Designing a minibinder for a Flavobacteriaceae general stress protein

The surface this binder covered on the general stress protein from Flavobacteriaceae combined two kinds of chemistry: hydrophobic side chains on helices, and a more polar stretch with arginine, histidine and serine. The binder was a helical miniprotein of 89 residues, meeting that surface mainly through its first and fourth helices.

Target sequence: MGLFDSFLHNETPKWPGFSLESMAQLEELIESSFSIPQLVFKHSTRCSISRYVLNDFISGYSFSAPDFGAWYLDLLNFRSISNAVAERLEVTHQSPQLLVIKNGKVVAHGSHEQINSLALSSFLN

Starting binder: MTEREREALREEYFRFFREHPRERDAFLELFLRSGGDLEATAAAIRRRYAGDEDAAEFLESFLYFAYAPGGREELERFFRAVEEYDRRR

All structures here were predicted, and the binding outcomes were computed from them, not measured. Each round edited the baseline, meaning the best binder up to that point.

Round 1 tried Tyr64Arg in the binder's fourth helix, where the tyrosine rested against target His112. Predicted affinity decreased relative to the baseline. No reliable bound structure emerged, but an aromatic ring probably suited the histidine better than a flexible, charged chain.

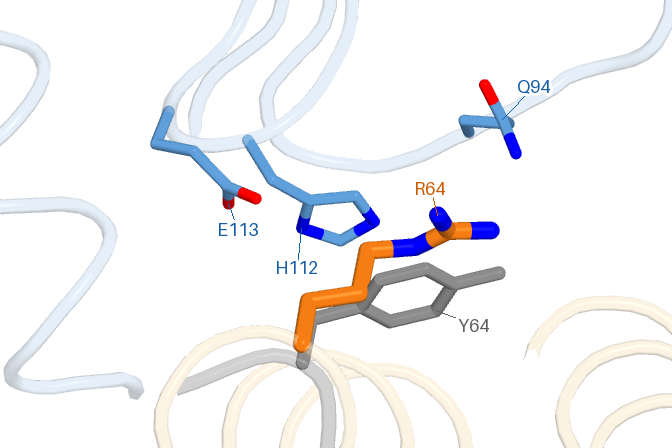
Tyr64Arg near target Gln94, His112 and Glu113, with the old side chain gray, the new one orange and target residues blue. Each close-up shows one of several predicted models, with close polar atoms joined by dashes; the discussion ignores those that don't recur across predictions.

Round 2 tried Met1Lys at the binder's N-terminus. The methionine touched target Ile49, Tyr52 and Glu113, and its backbone hydrogen-bonded to Asp56. Calculations indicated that the edit disfavored complex formation. The binder's placement became uncertain, perhaps because this partly hydrophobic site tolerated a charge poorly.

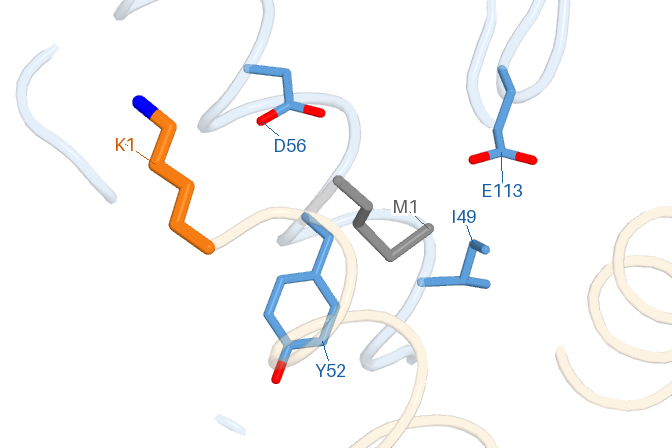
Met1Lys overlaid on the baseline pose, with target Ile49, Tyr52, Asp56 and Glu113.

Round 3 returned to the ring beside target His112 with Tyr64Gln. This binder was expected to bind less tightly, and its contacts could not be assigned. Glutamine is neutral, so losing the ring may have been costly even without adding charge.

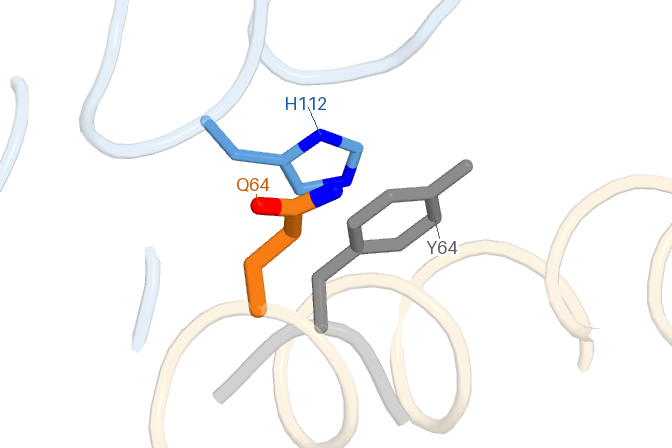
Tyr64Gln beside target His112.

Round 4 evaluated Arg6Ile in the first helix, where the arginine formed a salt bridge with target Glu113. The variant was predicted to bind more weakly than the baseline. Its pose was unclear, but isoleucine cannot pair with a carboxylate, which likely explains the loss.

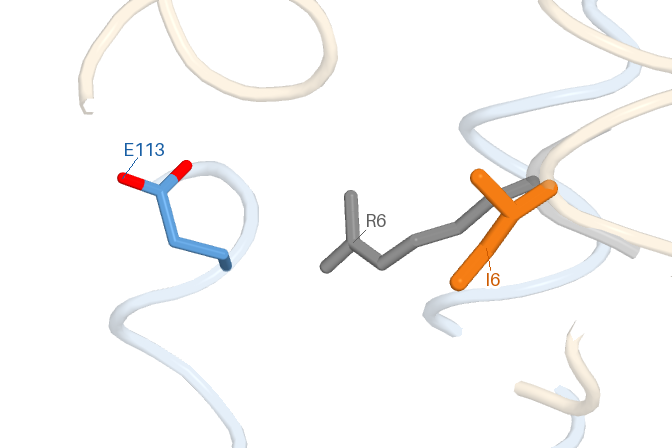
Arg6Ile beside target Glu113.

Round 5 made Phe65Glu, replacing a fourth-helix ring that lay against target Ile49. The substitution reduced computed affinity and left no dependable pose. Burying a carboxylate against isoleucine would presumably strip away its water with little in return.

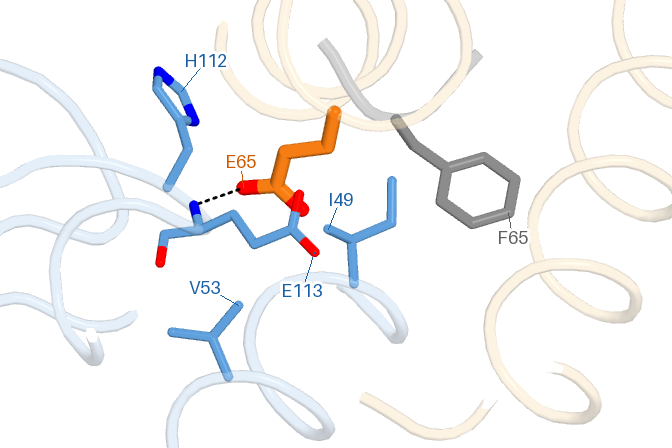
Phe65Glu with target Ile49, Val53, His112 and Glu113.

Round 6 tried Met1Ile, at the contact with target Ile49, Tyr52 and Glu113. Relative to the baseline, it seemed to favor complex formation in the model, and it was carried forward. Isoleucine kept those partners and the backbone hydrogen bond to target Asp56. Unchanged contacts do not explain the gain, though a stiffer hydrophobic side chain may lose less freedom on binding.

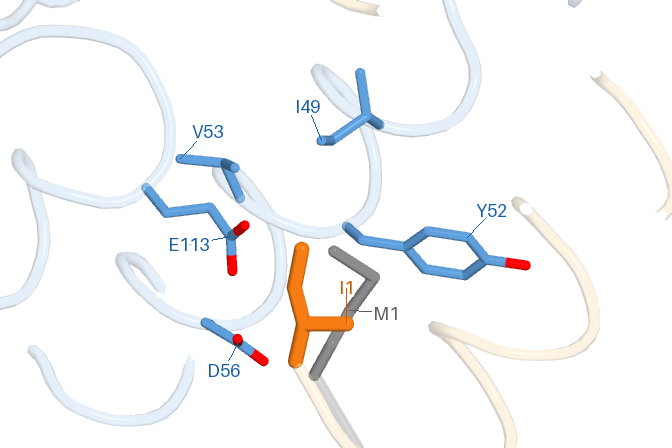
Met1Ile with target Ile49, Tyr52, Asp56 and Glu113.

Round 7 made Glu53Gln in the fourth helix, where the glutamate leaned on target Arg79. Predicted affinity increased, and the edit joined Met1Ile in the baseline. Glutamine kept the same contact, so the cause was not obvious. The glutamate had formed no salt bridge there, suggesting its charge was dispensable.

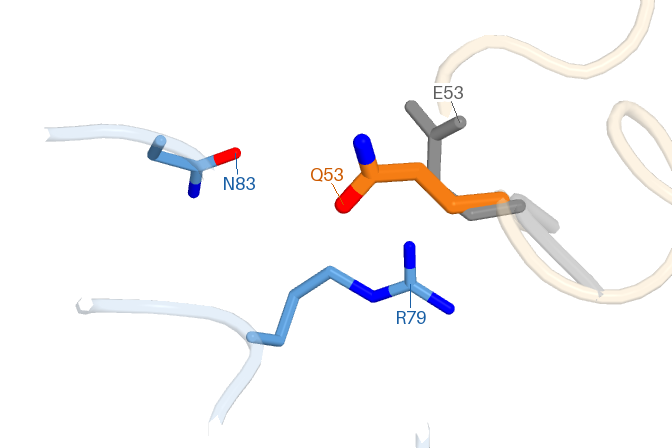
Glu53Gln with target Arg79 and Asn83.

Round 8 tried Ser61Gly, at a fourth-helix serine hydrogen-bonded to the backbone of target Ser95. Calculations indicated that this disfavored binding. Glycine lost that bond and only grazed target His112. The missing hydroxyl was the likely cause, and glycine may also have loosened the helix.

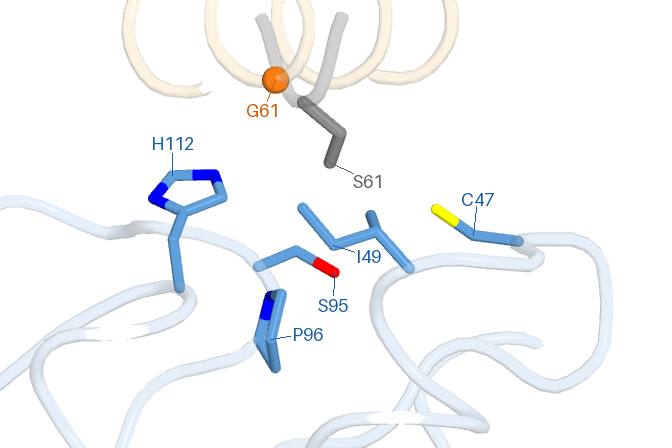
Ser61Gly with target Cys47, Ile49, Ser95, Pro96 and His112.

Round 9 made Pro69Leu farther along that helix, where the proline had no consistent target partner. The binder was expected to bind about as tightly, so the baseline stayed. Leucine found no steady partner either. Elsewhere, binder Glu12 lost contact with target Phe7, at no apparent cost.

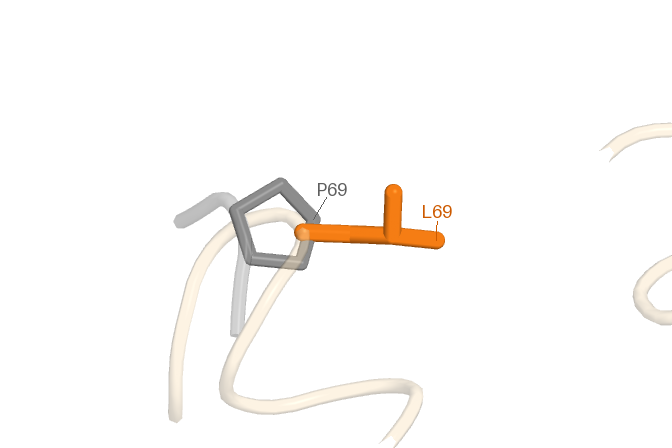
Pro69Leu, with no target residue near enough to draw.

Round 10 evaluated Glu57Met. This fourth-helix glutamate formed a salt bridge with target Arg79, hydrogen-bonded to His93 and touched Ser95. The variant was predicted to bind far more weakly, and could not be placed reliably. Methionine has similar reach but no carboxylate, so those polar interactions were probably important.

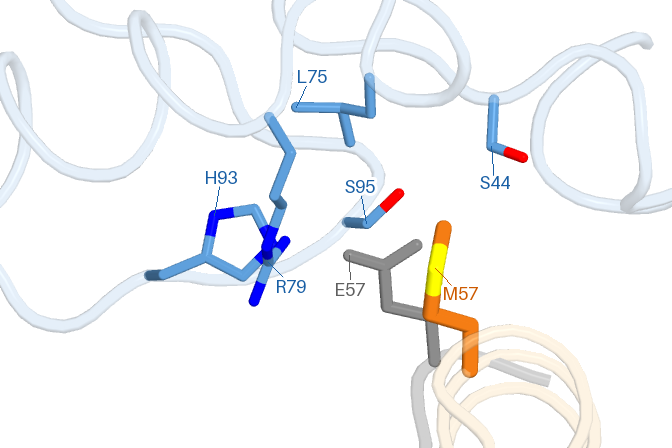
Glu57Met with target Leu75, Arg79, His93 and Ser95.

Round 11 combined Ile1Arg and Tyr64Arg, changing the residue against target Ile49, Tyr52 and Glu113 and the ring against His112. The pair greatly reduced modelled affinity, and no clear binding arrangement remained. Their effects could not be separated, though positive charge had already fared poorly at each position.

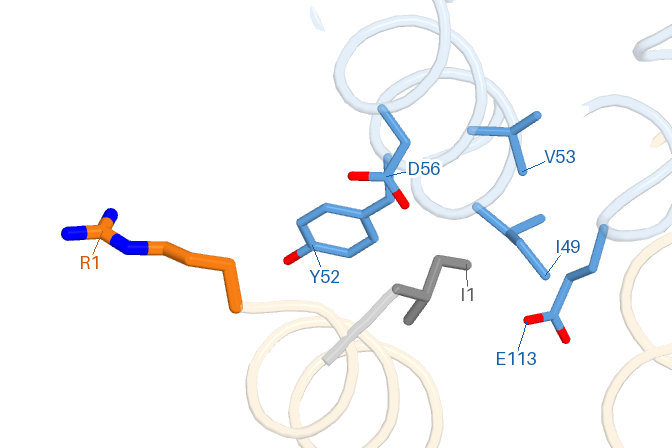
Ile1Arg overlaid on the baseline pose, with target Ile49, Tyr52, Asp56 and Glu113.

Round 12 tried Phe16Asp in the first helix, where the baseline's ring nestled among target Leu3, Phe4 and Phe7. In the model, this seemed to strongly disfavor complex formation. New contacts were uncertain, but a short, charged side chain was probably a poor match for that oily cluster.

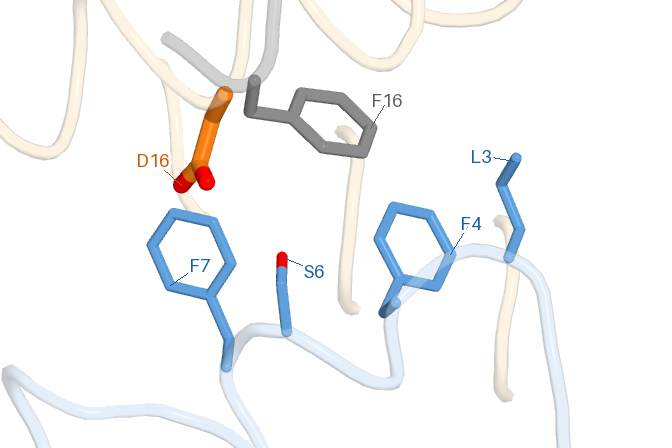
Phe16Asp overlaid on the baseline pose, with target Leu3, Phe4 and Phe7.

Round 13 applied Tyr64Arg alone to the updated baseline, whose tyrosine still met target His112. Predicted affinity fell sharply, again without a trustworthy pose. The ring apparently still mattered, and its removal could have been enough to account for round 11.

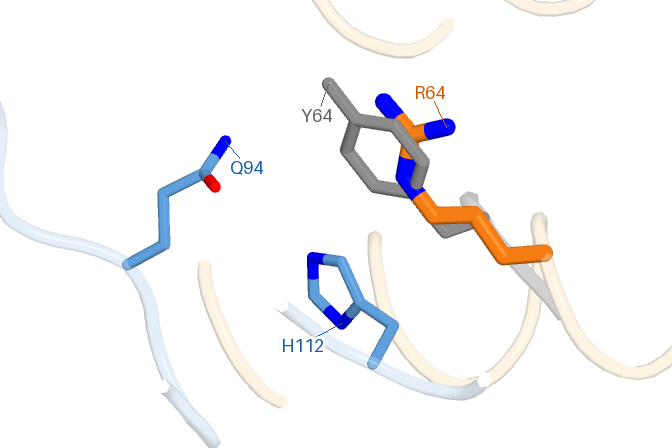
Tyr64Arg with target Gln94 and His112.

Round 14 paired Glu5Val with Gln53Tyr. The first-helix glutamate touched target Tyr52 and sat near the similarly charged Asp56, while the glutamine touched target Arg79. Calculations indicated that the pair strongly disfavored binding, leaving the pose unresolved. Valine may have weakened the helix, or tyrosine may have crowded the arginine, but neither edit was tested alone.

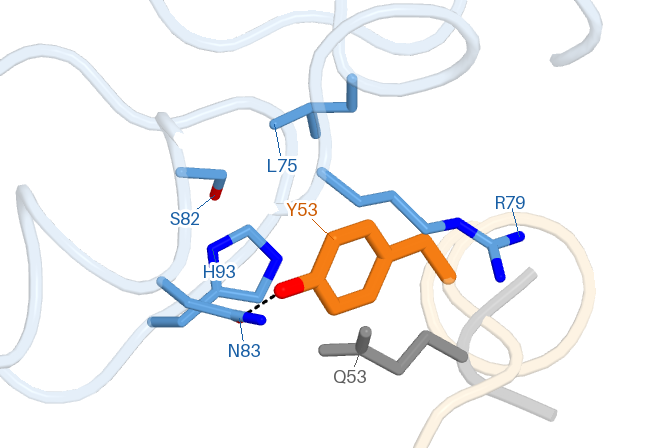
Gln53Tyr with target Leu75, Arg79, Asn83 and His93.

Round 15 made Glu57Lys, at the acid engaging target Arg79, His93 and Ser95. The binder was expected to bind much less tightly. No convincing complex was obtained, plausibly because lysine replaced attraction to the arginine with repulsion.

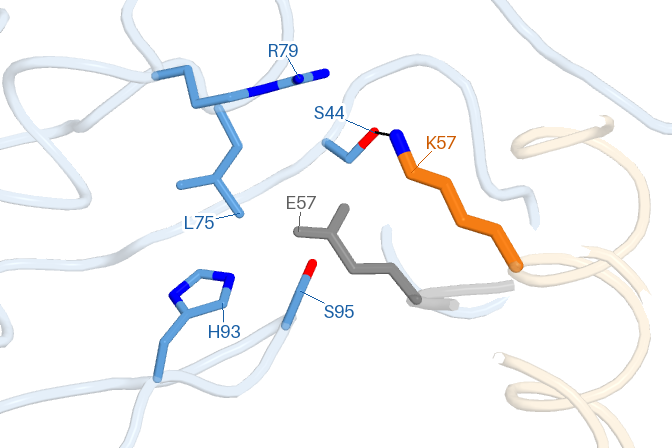
Glu57Lys with target Leu75, Arg79, His93 and Ser95.

Round 16 evaluated Phe16Leu with Tyr64Gln, replacing one ring on target Leu3, Phe4 and Phe7 and another on His112. This binder was predicted to bind far more weakly, with no settled position on the target. Because Tyr64Gln had already been unfavorable alone, whether leucine could serve at position 16 remained open.

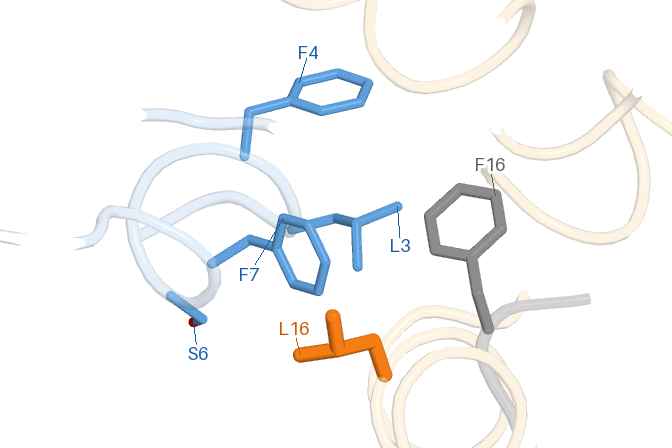
Phe16Leu with target Leu3, Phe4 and Phe7.

Round 17 combined Glu57Asp, at the contact with target Arg79, His93 and Ser95, and Pro69Leu, at a position without a steady partner. The substitutions enhanced predicted affinity, and both were kept. Aspartate preserved the glutamate's interactions, while leucine still made no lasting contact. Nearby, binder Gln53 gained a hydrogen bond to target Asn83, binder Phe58 met target Cys47, and binder Glu60 met target His112.

Pro69Leu alone had been roughly neutral on this same baseline, so Glu57Asp was the likely driver, though the two could have cooperated. The shorter acid may have drawn the fourth helix closer while keeping the negative charge that methionine and lysine lacked.

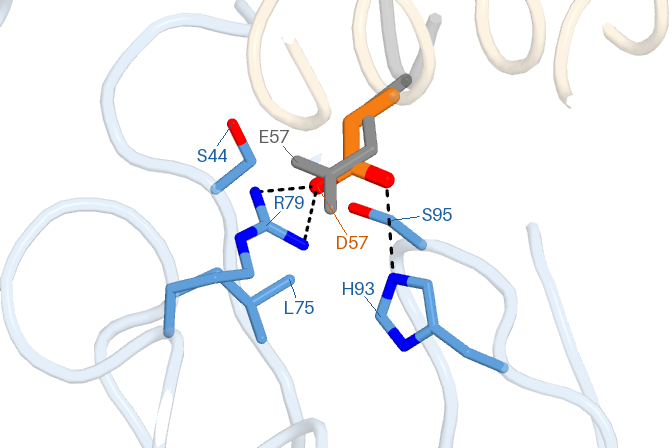
Glu57Asp with target Leu75, Arg79, His93 and Ser95.

Round 18 tried Glu19Tyr, at a first-helix position with no stable target contact. Relative to the baseline, it seemed to disfavor the modelled complex and was dropped. The tyrosine found no steady partner, although binder Tyr64 gained a hydrogen bond to target Gln94. These contacts do not explain the decline.

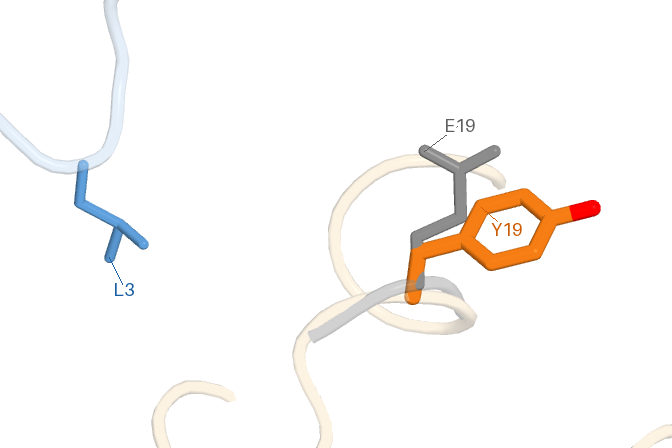
Glu19Tyr with target Leu3.

The best design overall came from round 17 and carried Met1Ile, Glu53Gln, Glu57Asp and Pro69Leu. It was predicted to bind far better than the starting binder, with a confidently modelled interface.

Final binder: ITEREREALREEYFRFFREHPRERDAFLELFLRSGGDLEATAAAIRRRYAGDQDAADFLESFLYFAYALGGREELERFFRAVEEYDRRR

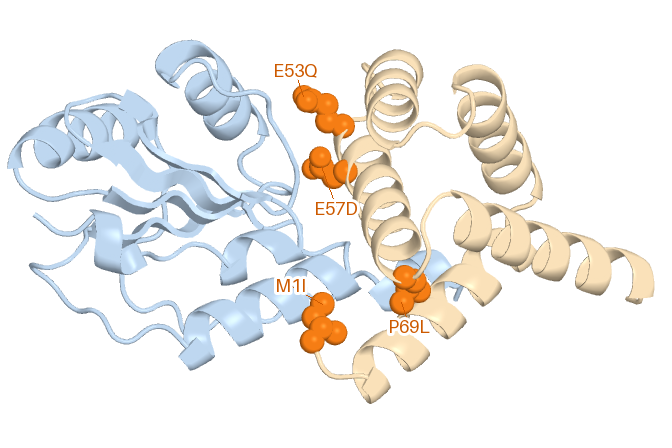
The final complex, with the target pale blue, the binder pale orange and side chains that differ from the start as orange spheres.

On the polar side of this target, the predictions favored an acid at binder position 57 facing target Arg79 and His93, apparently aspartate for preference. They also favored glutamine at 53 beside target Arg79 and Asn83, serine at 61 for the backbone of target Ser95, and arginine at 6 to pair with target Glu113.

For packing, they favored isoleucine at binder position 1 against target Ile49 and Tyr52, phenylalanine at 16 near target Phe4, tyrosine at 64 against target His112, and phenylalanine at 65 against target Ile49. They argued against putting charge at those packing positions, trading the ring at 64 for a flexible polar chain, placing glycine at 61, or removing or reversing the charge at 57.